A minibinder for the universal stress protein UspA

The target was UspA, a universal stress protein from Actinomycetes, and the binder was a 70-residue miniprotein. All structures and binding outcomes described here were computed, not measured.

Target sequence: MSEENRIVVGVDGSAPSLAALDWALGQAELTGATVEAVTAWEYPAFYSWEGGAISPREFESAASQTVEDAVDRAVDRRSSPPPVRTKVTQGDSAQVLLDTARDAELLVVGSRGHGGFVGALIGSVSHRCTHHSRCPVVIVHAARDTE

Starting binder sequence: KYRLEIGRYDKETGEIYEPEEAEVEDIDEALEYIEEFLEENGDDKSFKAILYNEENEPLLYVIYENEEEQ

The two are predicted to dock like this:
Amino acid sequence: MSEENRIVVGVDGSAPSLAALDWALGQAELTGATVEAVTAWEYPAFYSWEGGAISPREFESAASQTVEDAVDRAVDRRSSPPPVRTKVTQGDSAQVLLDTARDAELLVVGSRGHGGFVGALIGSVSHRCTHHSRCPVVIVHAARDTE
Amino acid sequence: KYRLEIGRYDKETGEIYEPEEAEVEDIDEALEYIEEFLEENGDDKSFKAILYNEENEPLLYVIYENEEEQ
């Protein structure tokens, strides 16, 4: 049967996204859900003007490594981790998450990503997900680290 | 109108202590309320907010976890 419950979580390697992943794993343990960790990537138009110094394949590989490293570290901390799948998709981050989570039980995102505006607690991706998601959204905020 | 609950929560039990309730017109007002609440209260404790739609179904959770809690 394809009635598996899914929790979709957006991962971009930022501290809020890693906190979101950890929260999603904990929730999945309680509910028996599968976690799908999703990373979106884009190829900036300005890089093609530079003669392709960084190829699209390199962006995709970096995204894959980001989500795989994040999942490996989060799972390694758990004695009984839930099933986890990773997904790497080219596209706008919010749209990729919304599309992936269409039939999911929950969509989990960090309060901000790498491109967050200084001083804002809720980033543009989490804001768009909250407004457009068909399933409940969980925003995870971790206390800011001081250095 | 949406109904918002927010308060301290215990990371081990997931319960919200004596939640503060508010009525908000839309999701943006809910987010603003939550952001202000966290700015006033968020330094040393964990907080959870739940936003309910008009059918009283949860549509948004905001989880603030203070890593120094112990």

The site centered on a target strand running from V137 to A143. The binder's fifth strand, L59 to E65, lay alongside it, paired through backbone hydrogen bonds. On one side, the binder's first helix met target residues L121, I122, H127, T130 and H131; on the other, binder I63 reached target W23 and V140. Each trial changed the best design so far, which we will call the working design.

The first trial was E65→I, in the pairing strand, where the glutamate made backbone hydrogen bonds to target H141 and A143. The mutation was expected to enhance affinity, and it entered the working design. Isoleucine kept those bonds, while binder Y9 gained a hydrogen bond to target W23 and binder E35 one to the backbone of L121. A beta-branched, nonpolar side chain probably suited both the strand and its neighbors, target W23 and V140.

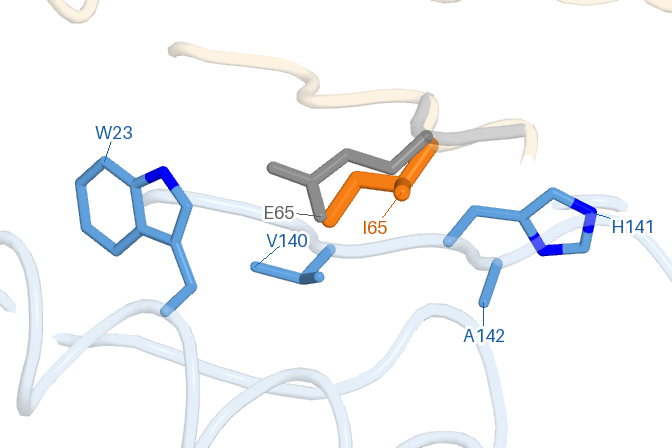
E65→I near target W23, V140, H141 and A142, with the old side chain gray, the new one orange and the target blue. Throughout, dashed lines are the polar contacts of just the one model drawn; a bond that most other predictions lack is treated as absent in the text.

Next came L31→I/L59→P. In the helix, L31 rested against target I122, and in the strand, L59 shared a backbone hydrogen bond with V137. The pair was predicted to be very harmful, and the binder could no longer be placed reliably. Proline lacks an amide hydrogen and distorts strands, making it the likelier culprit, though neither mutation was tested alone.

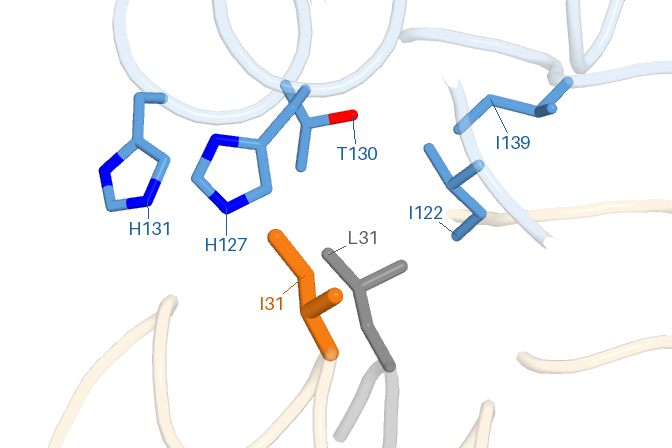
L31→I with target I122, H127, T130, H131 and I139.

Trial 3 combined Y61→M/E67→F. Y61 lay against target P136 and V138 and bonded to the backbone of V137 and I139, while E67, in the binder's tail, sat near the like-charged D145. The result was computed to be unfavorable. Methionine kept everything but the P136 contact, and phenylalanine touched A142. Losing the tyrosine ring may have outweighed any relief of charge repulsion.

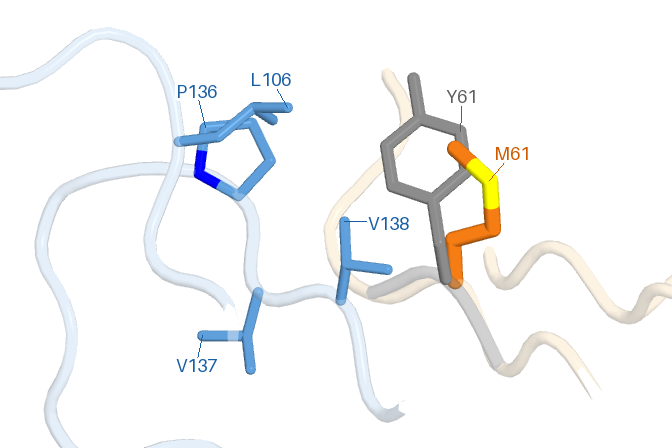
Y61→M beside target L106, P136, V137 and V138.

L31→G/Y61→K replaced both the leucine against target I122 and the tyrosine over P136 and V138. This was expected to reduce affinity sharply. The binder took a different pose, with glycine only grazing G119 and I122 and lysine keeping just the backbone bond to V137. Removing nonpolar surface from both helix and strand plausibly left too little to hold the original arrangement.

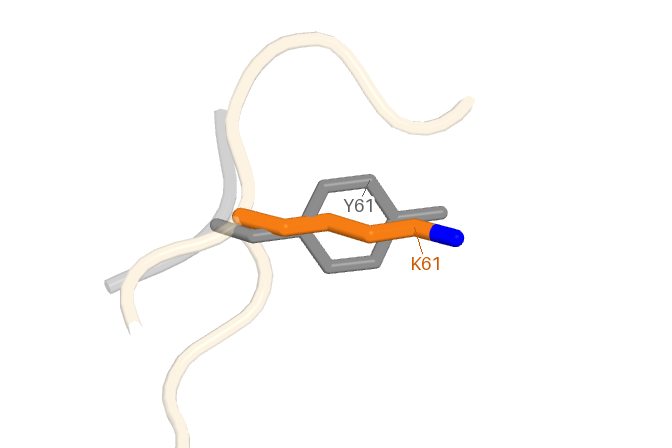
Y61→K, with the old binder laid onto the new pose and no target residue close enough to draw.

In trial 5, Y61→H/I65→M changed that same tyrosine along with the isoleucine paired with target H141 and A143. The combination was computed to be strongly unfavorable. Both positions kept their backbone bonds, but histidine missed P136, and binder I63 traded its contact with V140 for one with V138. Side-chain fit apparently mattered even with the pairing intact, although the cost could not be divided between the mutations.

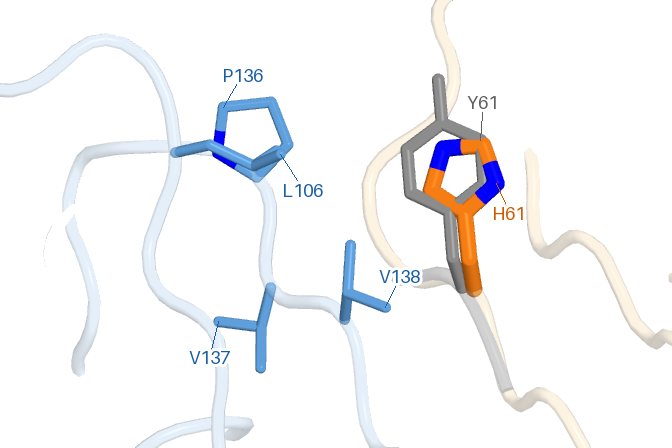
Y61→H next to target L106, P136, V137 and V138.

Then came L60→E alone, at a strand leucine nestled against target T130, V137 and I139. A large reduction in affinity was expected. Glutamate only brushed T130 and V137. Binder L31 picked up target H127, but the hydrogen bonds from Y9 to W23, D28 to H127 and L59 to V137 disappeared. This largely nonpolar patch probably could not accommodate a charge.

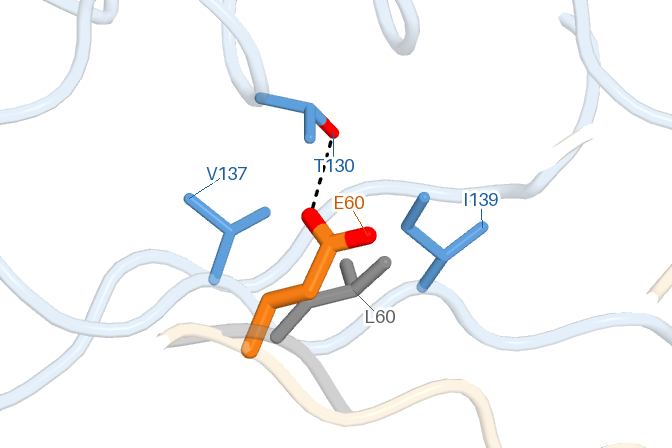
L60→E with target T130, V137 and I139.

Trial 7, L60→A/I65→F, altered the same leucine and the isoleucine bonded to target H141 and A143. It was predicted to be harmful. Alanine hardly reached T130 and V137, while phenylalanine kept the backbone bonds and met W23 and V140. The binder helix gained contacts with H127 and I122, but Y9 and D28 lost their bonds to W23 and H127, and I63 left V140. The new contacts probably failed to make up for the gap left by leucine.

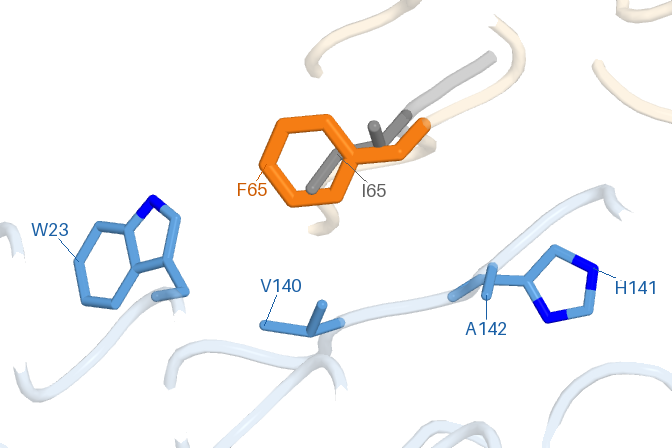
I65→F near target W23, V140, H141 and A142.

With L60→R/Y64→L, the leucine on target T130, V137 and I139 changed together with a strand tyrosine lying against H141 and A143. The prediction was strongly unfavorable. Arginine hydrogen-bonded to the backbone of T130 and S133, and the new leucine touched only H141. The pose shifted, moving binder L31 from I122 to H127 and T130. As with glutamate, a charge at position 60 seemed a poor substitute for nonpolar packing, though losing Y64 may have contributed.

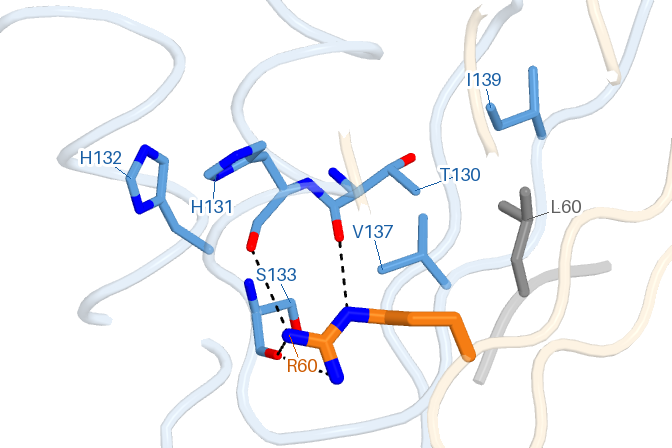
L60→R among target T130, H131, H132, S133, V137 and I139.

Trial 9 was L59→F, where the leucine's contact was a backbone hydrogen bond to target V137. The mutation was predicted to be harmless but no improvement, so leucine stayed. Phenylalanine made the same bond, suggesting that this position worked through its main chain.

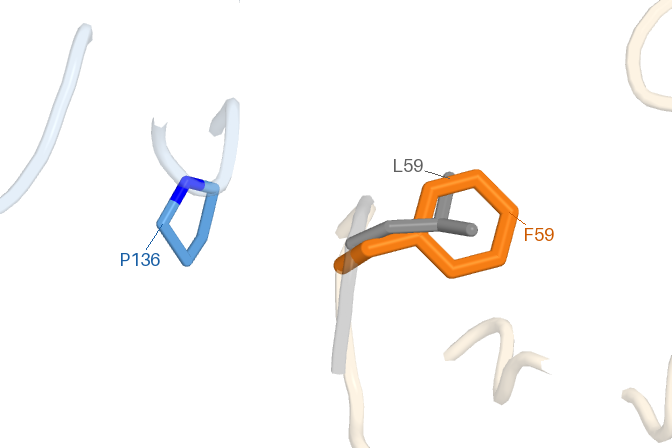
L59→F beside target P136.

D28→E lengthened a helix residue that hydrogen-bonded to target H127 and H131. Affinity was expected to stay about the same, and the mutation was not kept. Glutamate preserved the bonds and also leaned against both histidines. Either carboxylate could apparently serve as their partner.

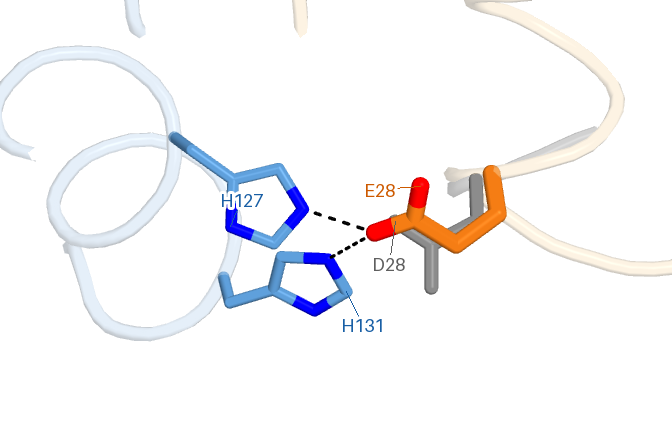
D28→E with target H127 and H131.

Trial 11 made I16→M/E68→N, in the binder's second strand and its tail, and neither old residue had a lasting contact with the target. The pair was computed to be favorable, and both mutations joined the working design. Asparagine touched and hydrogen-bonded to target D145, binder E67 gained a contact with A142, and methionine made no consistent contact. A neutral hydrogen-bond donor likely suited D145 better than another acid did, but an indirect effect of M16 could not be excluded.

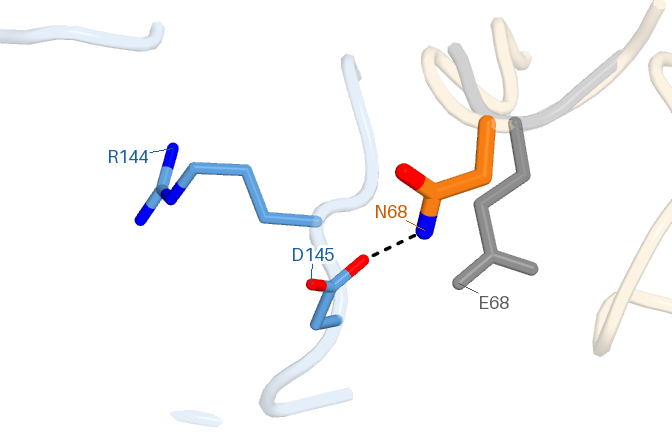
E68→N near target R144 and D145.

Y61→R/Y64→R followed, replacing the tyrosines that lay on target P136 and V138 and on H141 and A143. This was predicted to be highly harmful. R64 kept the old contacts and added a hydrogen bond to H141, but R61 lost P136. Binder Y9, I63 and I65 also let go of W23, V140 and A142, respectively. Flexible, charged side chains probably fitted along this strand less well than aromatic rings.

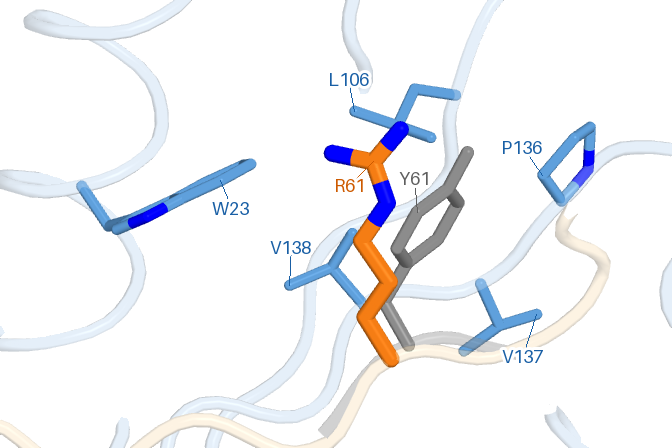
Y61→R with target W23, L106, P136, V137 and V138.

D43→R reversed the charge of a binder loop residue that had no persistent target contact. The effect was computed to be neutral, and the working design stood. Arginine found no partner either, presumably because the position lay outside the interface.

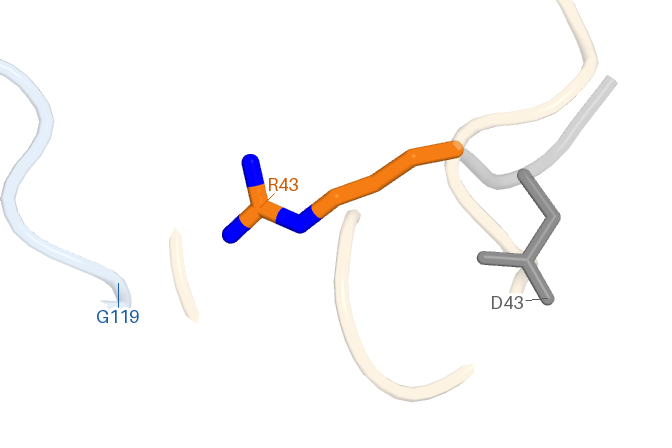
D43→R with target G119.

In trial 14, Y9→F/I65→M removed the hydroxyl from the first-strand tyrosine bonded to target W23 and replaced the isoleucine that touched A142 and paired with H141 and A143. The mutations were expected to reduce affinity. Phenylalanine made no lasting contact, and methionine kept only the backbone bonds. Binder I63 lost V140, as in the earlier trial with M65, and E67 lost a backbone bond to A143. The missing hydroxyl, looser packing at position 65, or both could have been responsible.

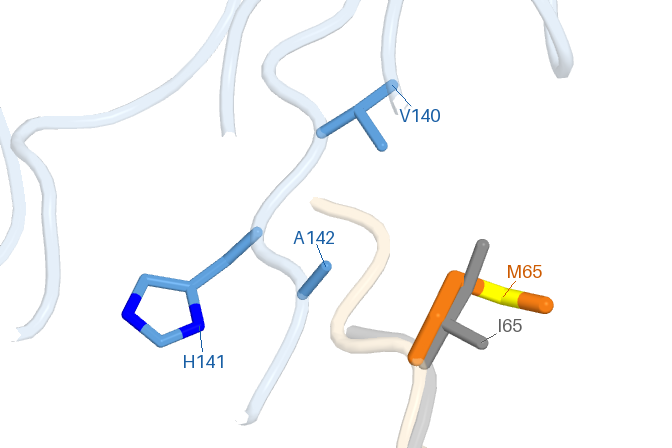
I65→M beside target V140, H141 and A142.

L59→V returned to the leucine whose backbone bonded to target V137. Little change in affinity was predicted, and valine was not adopted. The bond persisted, as it had with phenylalanine, again suggesting that side-chain size mattered little here.

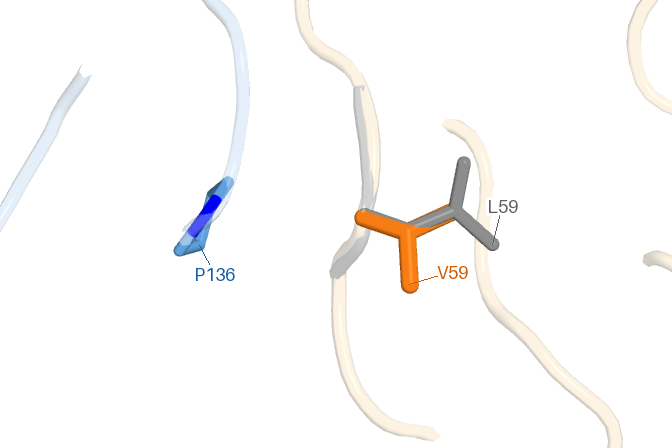
L59→V next to target P136.

N56→G changed a binder loop residue with no regular hold on the target. It was predicted to be harmless, without benefit, and was left out. Glycine also stayed clear of the target, so the interface probably had little to gain or lose.

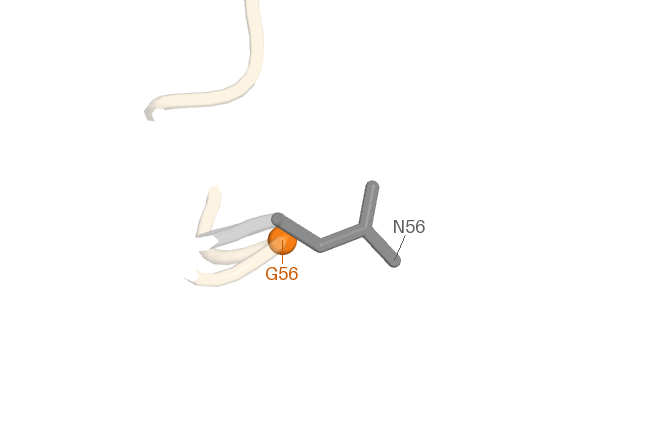
N56→G, with no target residue close enough to draw.

The best design overall came from trial 11 and carried I16→M/E65→I/E68→N. It had a confidently modelled interface and was expected to bind more tightly than the starting binder.

Final binder sequence: KYRLEIGRYDKETGEMYEPEEAEVEDIDEALEYIEEFLEENGDDKSFKAILYNEENEPLLYVIYINENEQ

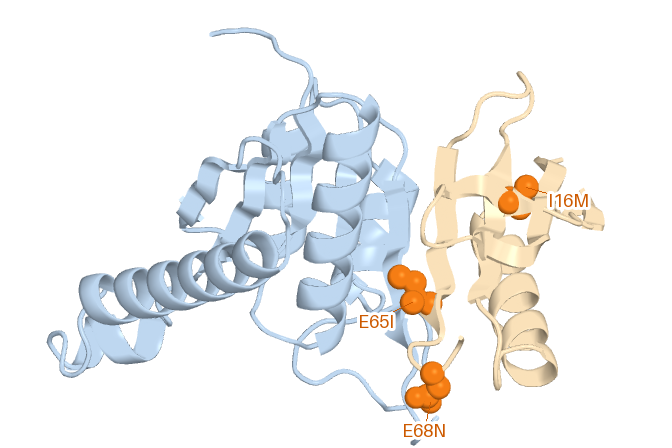
The final complex, with the target pale blue, the binder pale orange and the side chains that differ from the start as orange spheres.

So what did this target want from a binder? The predictions favored a strand paired with target V137 to A143 and backed by nonpolar side chains. The clearest need was a hydrophobic residue such as leucine at binder position 60, against T130, V137 and I139. Isoleucine was preferred to glutamate at 65, and the tyrosines at 61 and 64 were best left in place, although they were only changed alongside other mutations. Position 59 accepted leucine, phenylalanine or valine.

Around that strand, the favored design kept L31 against target I122, Y9 bonded to W23 and an acid, of either length, at 28 facing H127 and H131. It also offered D145 a neutral amide from position 68. The predictions argued most directly against a charge at 60 and, through paired mutations, against alanine there, charges at 61 or 64, glycine at 31 and proline in the pairing strand.